# Substitutions in an antibody Fv against a RelE/ParE family toxin

The target is a type II toxin-antitoxin system RelE/ParE family toxin from Haliscomenobacter sp.

Target sequence: MVNMFKVIFGKKARQDLQEISSYHRKTASPQVAKKVLKGIVDSAKKLQTFPHRKPILPGTEDRSSPVRYTKKWSFKILFSIFEDKKQVEILRIKHDKELPEKTIESVK

Starting Fv, numbered sequentially along each chain: VH: QVQLVESGGGVVQPGRSLRLSCAASGFLFMLYAMHWIRQSPGKGLEWVAIIDPFNGETYYADSVKGRFTISRDNSKNTLYLQMNSLRAEDTAVYYCAKDDSGVIRGPTGMDVWGQGTTVTVSS VL: DIQMTQSPSTLSTSVGDRVTITCRASQSVSNSLAWYQQKPGKAPKLLIYKASSLESGVPSRFSGSGSGTEFTLTISSLQPDDFATYYCQQLYSGATFGQGTKLEIK

The predicted pose of the binder on its target:
């Protein structure tokens, strides 16, 4: 009934998740790191449906595939929609307090 | 250090079943497609199956369809292969391997392999 | 399943030689092809991905070329460590391997 997009994690997004995991294992516990990763991944998987409802990242509006984002806790999950492939590609996972120009640069 | 360790191999009679396990560590297992590959004595490598990290999509070699089932438990960082109706030609060393892509049909290769577990099917 | 055929099956050669191994697919696999090296008692090691991209840590004497149905692995100047069995693998639909090419010392 609803068109489903295949959610994939790009190489840089997988690297971002590895860094987030390492940080939380070091500063809290392996159990906390697992919960943080599962929360981010589950939030990204929801983009299987209605990914276009998510806001466009300012400064990327003019691209052929604008960068959009959704939030989980203090993280922005950055992604693009590829209609011809029925895919959502997760590009980066960045902390909320990162400067906006660094966020735009991270997805170039 | 990325590591894959297979277990569950052994000697069984034709028609019986075995379940193989692959324990993963050193990477975020839930983000990667995973494979089973086998290699029989004096023969080459034979791809067996792949499983998607998210959608649970699976794809099998024709030689094992209907008999083998690949599965994963992301909470335990473990990949499985359920092998039913085993035949003599299933005798092989079985490897698990990590795909470096987040999709079943990515153009990347298998960048990390386990050391293998031996399955022998004989009367 | 997509069939992958390697040639030759065995190659006797000497240190310093240029070695070429060919892999043919039964249908187009675009550039979704990998090459592996395997030594006795060891798991395969990835050499080349996407037909021509060199995996990190692999010596530059290894190169890959081709697309579609015909692919080549080249070793520009064979070293003693290169005597092994080599496999191609398509990753377009499933992940079918070629039958292997054993590279032996002459």
């Amino acid at each position: 009934m609803v068109n489903m997009f295949k959610v994939i994690f790009g190489k840089k997004a997988r690297q971002d998740l590895q860094e987030i995991s390492s940080y939380h294992r070091k500063t809290a516990s392996p159990q906390v790191a697992k919960k943080v990763l599962k929360g981010i991944v589950d939030s990204a998987k929801k983009l299987q449906t209605f990914p276009h409802r998510k806001p466009i990242l300012p400064g990327t509006e003019d691209r052929s595939s604008p960068v959009r984002y959704t939030k989980k806790w203090s993280f922005k999950i950055l992604f693009s929609i590829f209609e011809d492939k029925k895919q959502v590609e997760i590009l980066r996972i960045k902390h909320d307090k990162e400067l906006p120009e660094k966020t735009i640069e991270s997805v170039k | 250090q990325v590591q894959l360790v297979e277990s569950g191999g052994g000697v069984v009679q034709p028609g019986r079943s075995l379940r193989l396990s692959c324990a993963a560590s050193g990477f975020l297992f839930m983000l990667y497609a995973m494979h089973w590959i086998r290699q029989s004595p004096g023969k080459g490598l034979e791809w067996v199956a792949i499983i998607d990290p998210f959608n649970g999509e699976t794809y099998y070699a024709d030689s094992v369809k209907g008999r083998f089932t690949i599965s994963r438990d992301n909470s335990k960082n473990t990949l499985y292969l359920q092998m039913n109706s085993l035949r003599a030609e299933d005798t092989a060393v079985y490897y698990c391997a990590k795909d470096d892509s987040g999709v079943i049909r990515g153009p990347t290769g298998m960048d990390v392999w386990g050391q293998g577990t031996t399955v022998t099917v004989s009367s | 399943d997509i069939q992958m055929t390697q040639s030759p099956s065995t190659l006797s050669t000497s240190v310093g030689d240029r070695v070429t191994i060919t892999c043919r697919a039964s249908q187009s696999v675009s550039n979704s092809l990998a090459w592996y090296q395997q030594k006795p008692g060891k798991a395969p090691k990835l050499l080349i991905y996407k037909a021509s991209s060199l995996e990190s840590g692999v010596p530059s004497r290894f190169s890959g070329s081709g697309s579609g149905t015909e692919f080549t692995l080249t070793i520009s100047s064979l070293q003693p460590d290169d005597f092994a069995t080599y496999y191609c693998q398509q990753l377009y639909s499933g992940a079918t391997f070629g039958q292997g090419t054993k590279l032996e010392i002459k």

Every structure and binding outcome here is a computational prediction, not a measurement.

## Heavy-chain R105L

R105, in CDR-H3, has no stable contact with the target. After R105L, how well does the antibody bind?

Prediction: Probably about as well as before. Leucine finds no lasting partner either, which suggests that the charge matters little here. The starting design remains the incumbent, the best design so far.

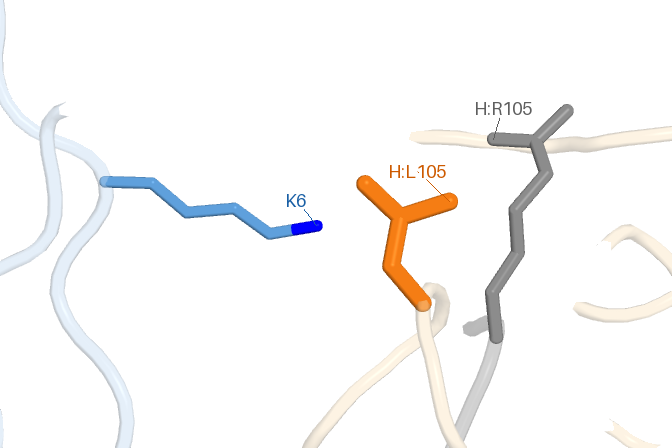
Heavy-chain R105L near target K6, with the old side chain gray, the new one orange and target residues blue. Dashes in these pictures mark polar contacts in a single prediction; the discussion ignores those that don't recur across predictions.

## Heavy-chain F27I

F27, in CDR-H1, only grazes target Q18. Does the F27I variant improve binding?

Prediction: No, it is a regression. The variant cannot be placed reliably on the target. So light a contact hardly explains the loss, but the ring may support the loop's shape. F27 stays.

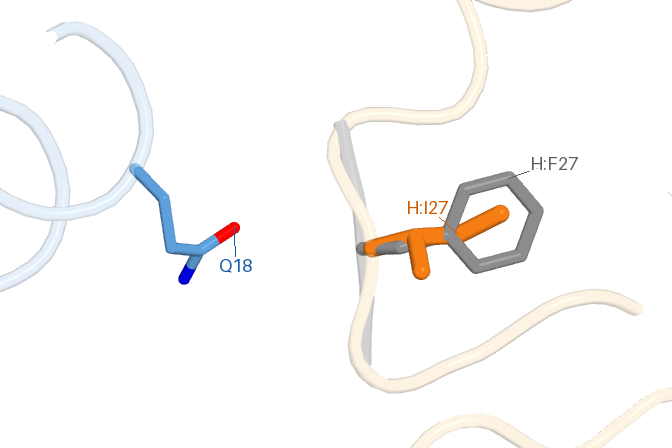
Heavy-chain F27I beside target Q18.

## Heavy-chain N55T

N55, in CDR-H2, makes no consistent target contact. Does N55T raise, lower or preserve binding?

Prediction: It preserves it. Threonine brushes target K6, but exchanging one small, neutral polar side chain for another apparently adds little. The incumbent stands.

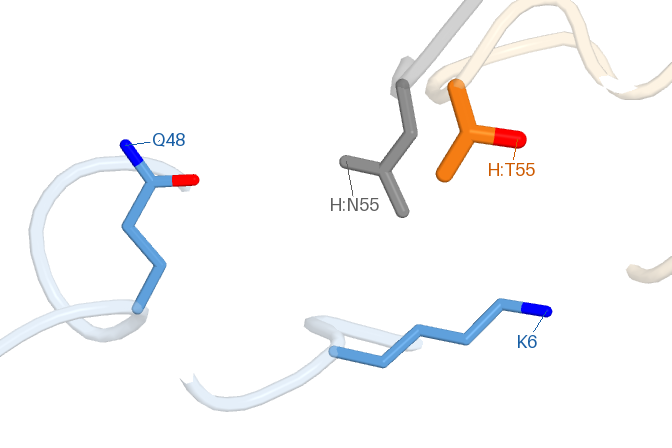
Heavy-chain N55T with target K6 and Q48.

## Heavy-chain D100K

D100, in CDR-H3, forms a backbone hydrogen bond with target R14. Before D100K goes on an order sheet, does it hurt binding?

Prediction: Yes, binding suffers badly. No dependable pose emerges. Reversing the charge beside target K11 and R14 plausibly brings repulsion, and losing aspartate may also unsettle the loop. D100 stays.

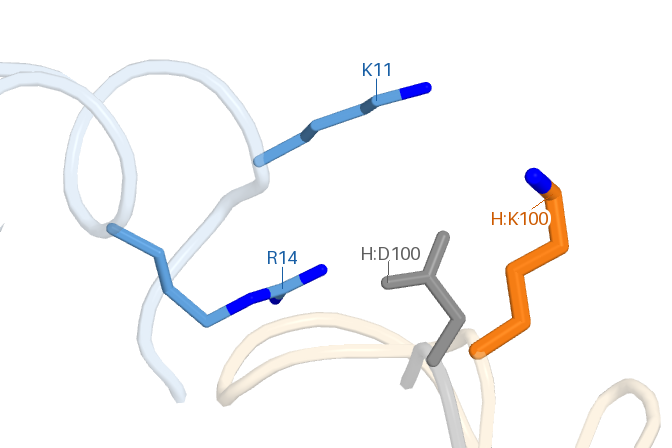
Heavy-chain D100K, laid onto the earlier design's pose, with target K11 and R14.

## Heavy-chain G26P

G26, in CDR-H1, has no lasting contact with the target. What is the expected outcome of G26P?

Prediction: Probably much diminished binding. The binding pose becomes uncertain. Contacts do not explain this, but proline forbids many backbone angles open to glycine and may distort the loop. Glycine stays.

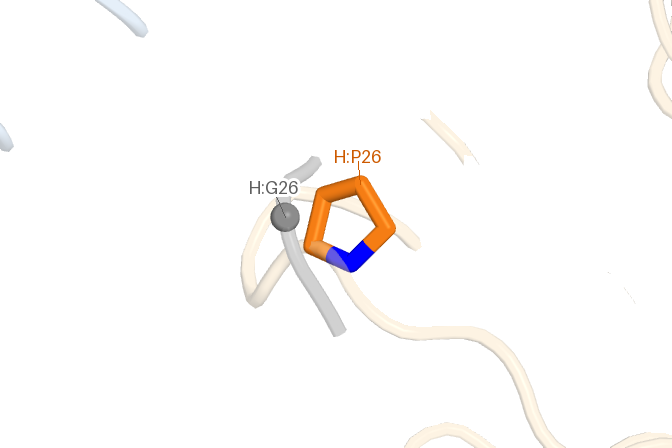
Heavy-chain G26P, with no target residue close enough to draw.

## Heavy-chain Y32R

Y32, in CDR-H1, rests against target R14. After Y32R, how well does the antibody bind?

Prediction: Probably far less well than before. The variant has no reliable pose. An aromatic ring makes a good surface for an arginine, whereas a second arginine removes that surface and probably adds repulsion. The substitution is dropped.

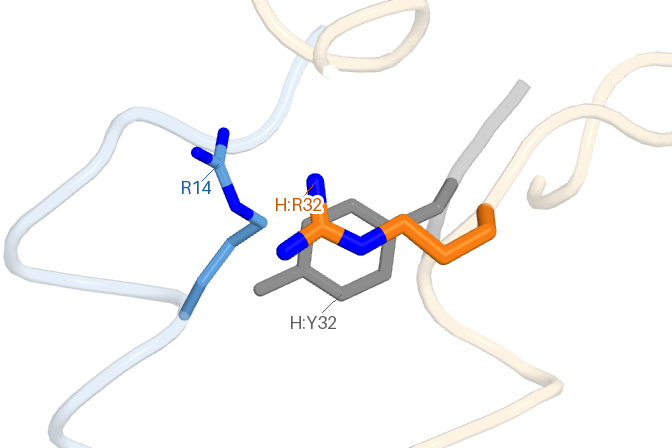
Heavy-chain Y32R beside target R14.

## Heavy-chain L31W/F54D/S101E

L31, in CDR-H1, packs against target F9, R14 and L17. F54, in CDR-H2, lies against target F9, V41 and K45, while S101, in CDR-H3, skims R14. Does L31W/F54D/S101E improve binding?

Prediction: No, it is a large regression. No convincing pose is found. Tryptophan may crowd the leucine's site, and aspartate may be ill suited to a largely hydrophobic patch, but the three effects cannot be separated. None is kept.

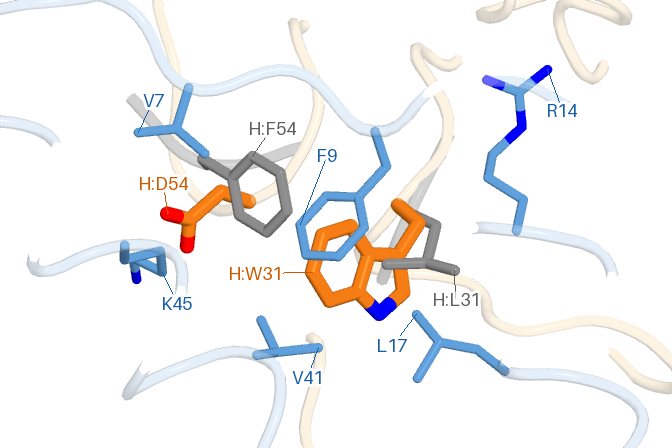
Heavy-chain L31W and F54D, laid onto the earlier design's pose, with target V7, F9, R14, L17, V41 and K45.

## Heavy-chain F54L/T58S/I104V

F54 contacts target F9, V41 and K45. Neither T58, in CDR-H2, nor I104, in CDR-H3, holds a steady target contact. Does F54L/T58S/I104V raise, lower or preserve binding?

Prediction: It raises it greatly. L54 keeps only the contact with F9, and S58 and V104 still have no stable partner, so the contacts do not explain the gain. Smaller side chains may let the loops settle better, though no single substitution can take the credit. This variant becomes the incumbent.

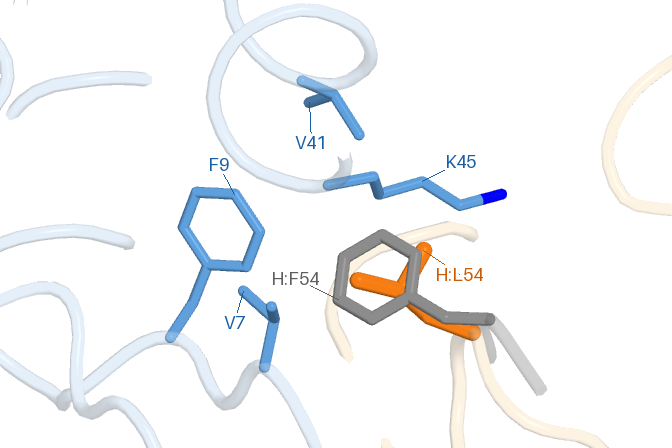
Heavy-chain F54L with target V7, F9, V41 and K45.

## Heavy-chain N55I

In the new incumbent, N55 lightly touches target K6. Would N55I hurt binding?

Prediction: Yes, binding suffers. Isoleucine packs more closely against K6, but it offers the lysine's charged tip no polar partner and may shield it from water. More contact need not be better contact. N55 stays.

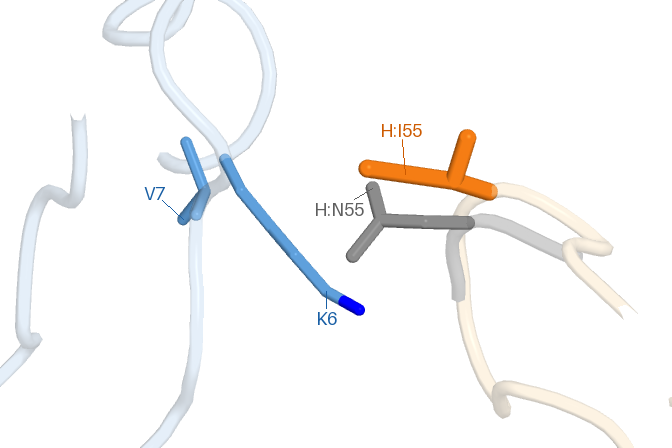
Heavy-chain N55I with target K6 and V7.

## Heavy-chain Y32F

Y32 lies against target R14, and phenylalanine is the same side chain without the hydroxyl. What is the expected outcome of Y32F?

Prediction: Probably diminished binding. F32 only skims target R14 and Q18, and heavy-chain L31 loses its packing against target F9. The hydroxyl may help position the ring and, through it, the neighboring residue. Tyrosine stays.

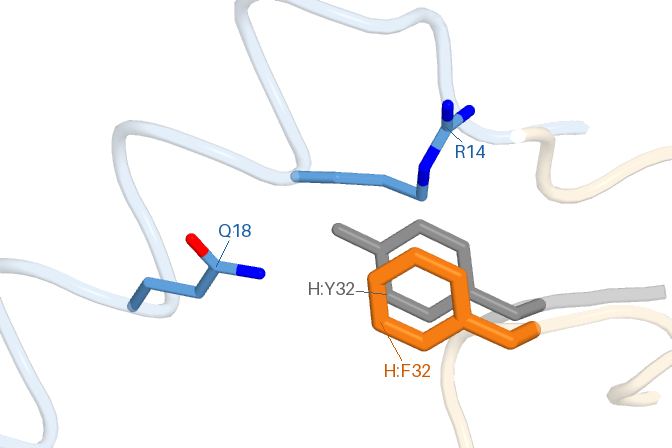
Heavy-chain Y32F with target R14 and Q18.

## Heavy-chain G102Y

G102, in CDR-H3, makes glancing contact with target R14. After G102Y, how well does the antibody bind?

Prediction: Probably much less well than before. The pose is no longer well defined. There may be no room for a ring so near the target, or the loop may need glycine's flexibility. The incumbent stands.

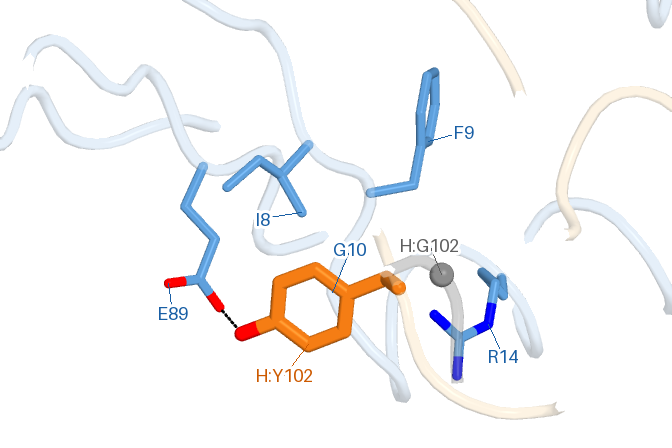
Heavy-chain G102Y with target I8, F9, G10, R14 and E89.

## Heavy-chain V103T

V103, in CDR-H3, sits against I8 on a target strand. Does the V103T variant improve binding?

Prediction: Yes, it is an improvement. Threonine, similar in shape to valine, keeps the I8 contact. Elsewhere, heavy-chain N55 gains a hydrogen bond to target K6, and heavy-chain R105 now packs against K6 despite their like charges. A small shift in how the loops meet the strand may account for the gain. This variant becomes the incumbent.

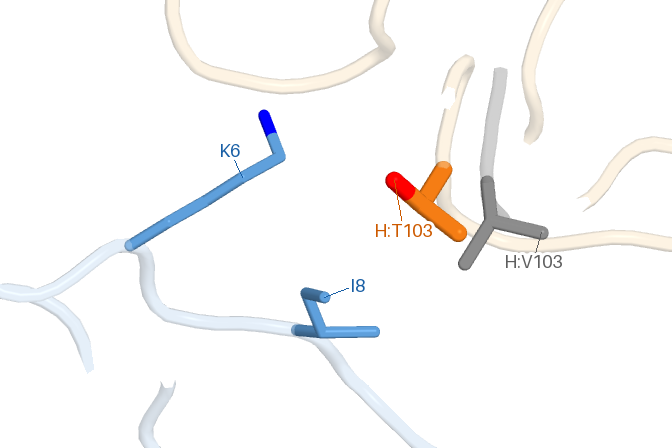
Heavy-chain V103T with target K6 and I8.

## Heavy-chain Y32Q

Y32 still leans on target R14 in this incumbent. Does Y32Q raise, lower or preserve binding?

Prediction: It lowers it sharply. Glutamine just reaches R14, and heavy-chain L28 loses its contact with target S21. Polarity without a ring seems insufficient to hold CDR-H1 against this helix. The substitution is dropped.

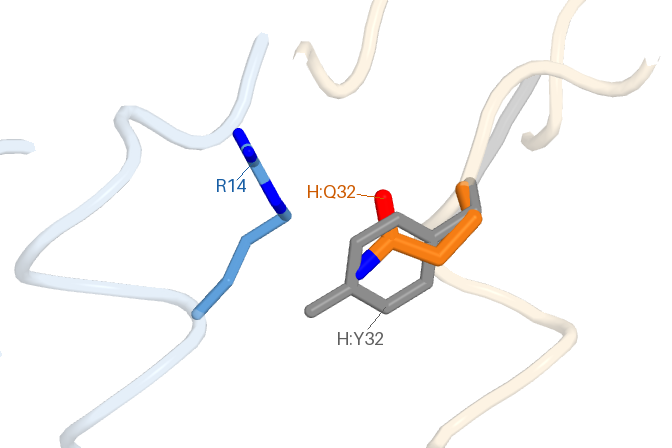
Heavy-chain Y32Q beside target R14.

## Heavy-chain T103S

T103 packs against target I8. Would T103S, which removes a methyl group, hurt binding?

Prediction: No, it is essentially neutral. Serine still contacts I8, although heavy-chain N55 loses its hydrogen bond to target K6. Neither the methyl nor that bond appears essential, so the bond alone is unlikely to explain the benefit of V103T. The incumbent keeps threonine.

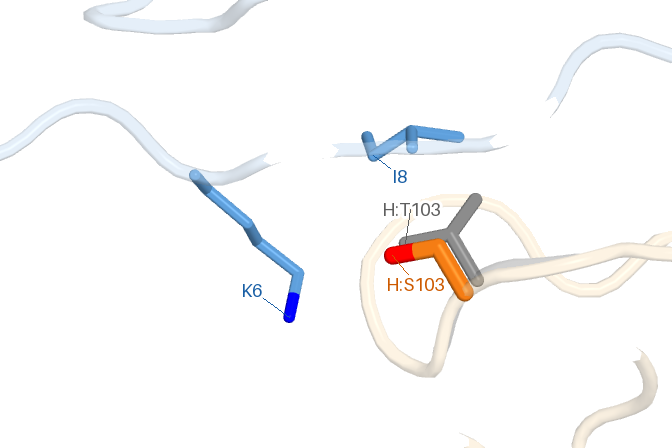
Heavy-chain T103S with target K6 and I8.

## Heavy-chain Y32M

Y32 presents its ring to target R14, whereas methionine is flexible and nonpolar. What is the expected outcome of Y32M?

Prediction: Probably greatly diminished binding. M32 makes only slight contact with R14, and heavy-chain L28 again loses target S21. A new backbone hydrogen bond between heavy-chain framework S75 and target K34 does not compensate. Taken together, the substitutions at 32 suggest that both ring and hydroxyl matter. Tyrosine stays.

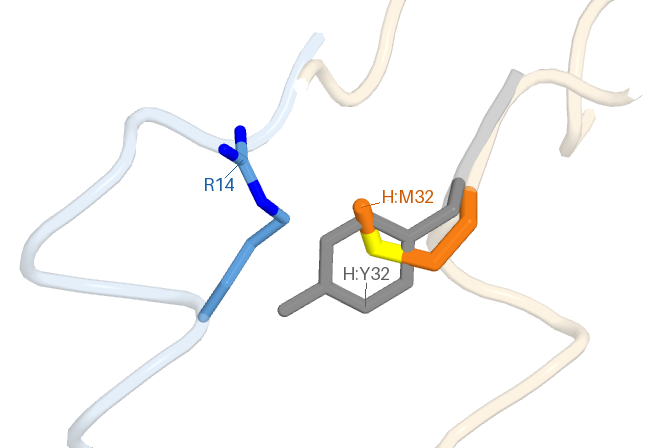
Heavy-chain Y32M beside target R14.

## Heavy-chain N55D

In the incumbent, N55 forms a hydrogen bond with target K6. After N55D, how well does the antibody bind?

Prediction: Probably better than before. The hydrogen bond becomes a salt bridge. Aspartate keeps nearly the same shape while adding a negative charge, which likely suits the lysine better than the neutral residues tried here. This variant becomes the incumbent.

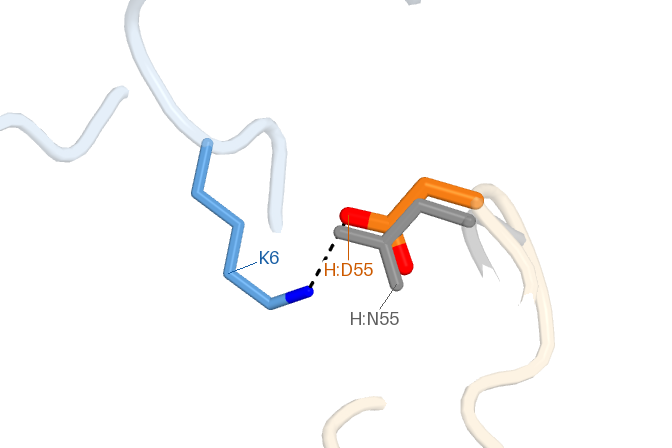
Heavy-chain N55D beside target K6.

## Heavy-chain M30I/D55V/D100Q

M30, in CDR-H1, packs against target V41. D55 forms a salt bridge with target K6, and D100 has its backbone hydrogen bond with target R14. Does M30I/D55V/D100Q improve binding?

Prediction: No, it is a large regression. The variant cannot be positioned with confidence. Removing two negative charges that face basic residues is a plausible cause, though branched isoleucine may also fit poorly. The blame cannot be divided, and none of the three is kept.

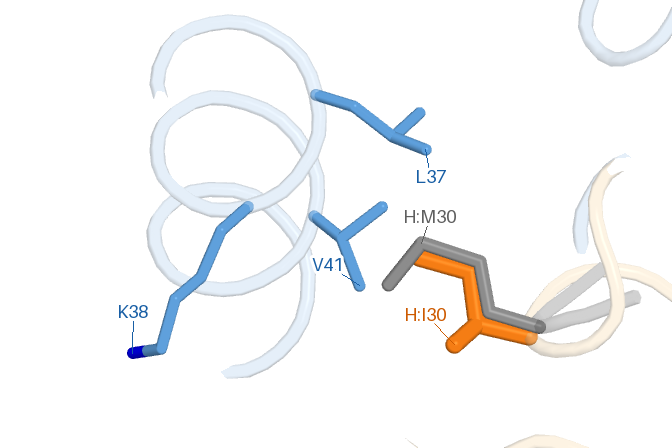
Heavy-chain M30I with target L37, K38 and V41.

## The best design

The final incumbent carries heavy-chain F54L/N55D/T58S/V103T/I104V and an unchanged light chain. It is predicted to bind far better than the starting design, and its interface is modelled with confidence.

Final sequence: VH: QVQLVESGGGVVQPGRSLRLSCAASGFLFMLYAMHWIRQSPGKGLEWVAIIDPLDGESYYADSVKGRFTISRDNSKNTLYLQMNSLRAEDTAVYYCAKDDSGTVRGPTGMDVWGQGTTVTVSS VL: DIQMTQSPSTLSTSVGDRVTITCRASQSVSNSLAWYQQKPGKAPKLLIYKASSLESGVPSRFSGSGSGTEFTLTISSLQPDDFATYYCQQLYSGATFGQGTKLEIK

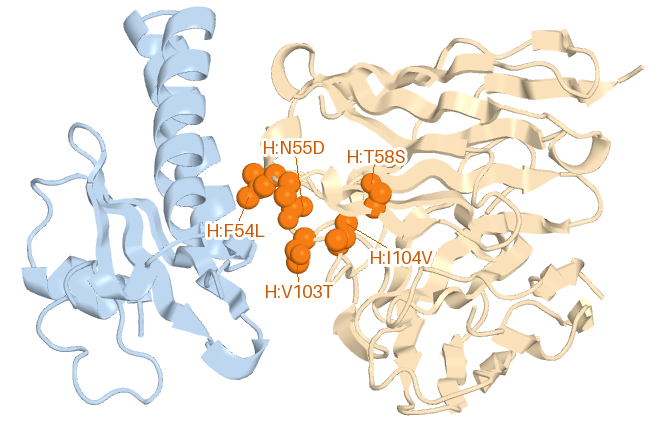
The whole final complex, with the target pale blue, the antibody pale orange and side chains that differ from the start as orange spheres.

## What this target wants from a binder

The predictions favor an interface carried by the heavy chain, with hydrophobic side chains on the target's nonpolar patch. Heavy-chain L28 meets target L17, Q18, S21 and L37, M30 meets V41, L31 meets F9, R14 and L17, and L54 meets F9. Leucine at 54 is supported only together with T58S/I104V. At the edge, framework S75 adds a backbone hydrogen bond to target K34.

The target's basic residues need specific partners. For target K6, the predictions favor acidic side chains: heavy-chain D52, D55 and E57 all form salt bridges with it, and nearby R105 is tolerated. For target R14, they favor tyrosine at heavy-chain 32, where every replacement tried loses ground, and aspartate at 100. Against target I8, a small hydroxyl-bearing residue suits heavy-chain 103, with threonine and serine about equal.

The predictions argue against positive charge at heavy-chain 32 or 100, and against a hydrophobic residue such as isoleucine at 55. They also favor keeping heavy-chain G26, F27 and G102, which have little or no target contact but may give the loops the shape and clearance they need.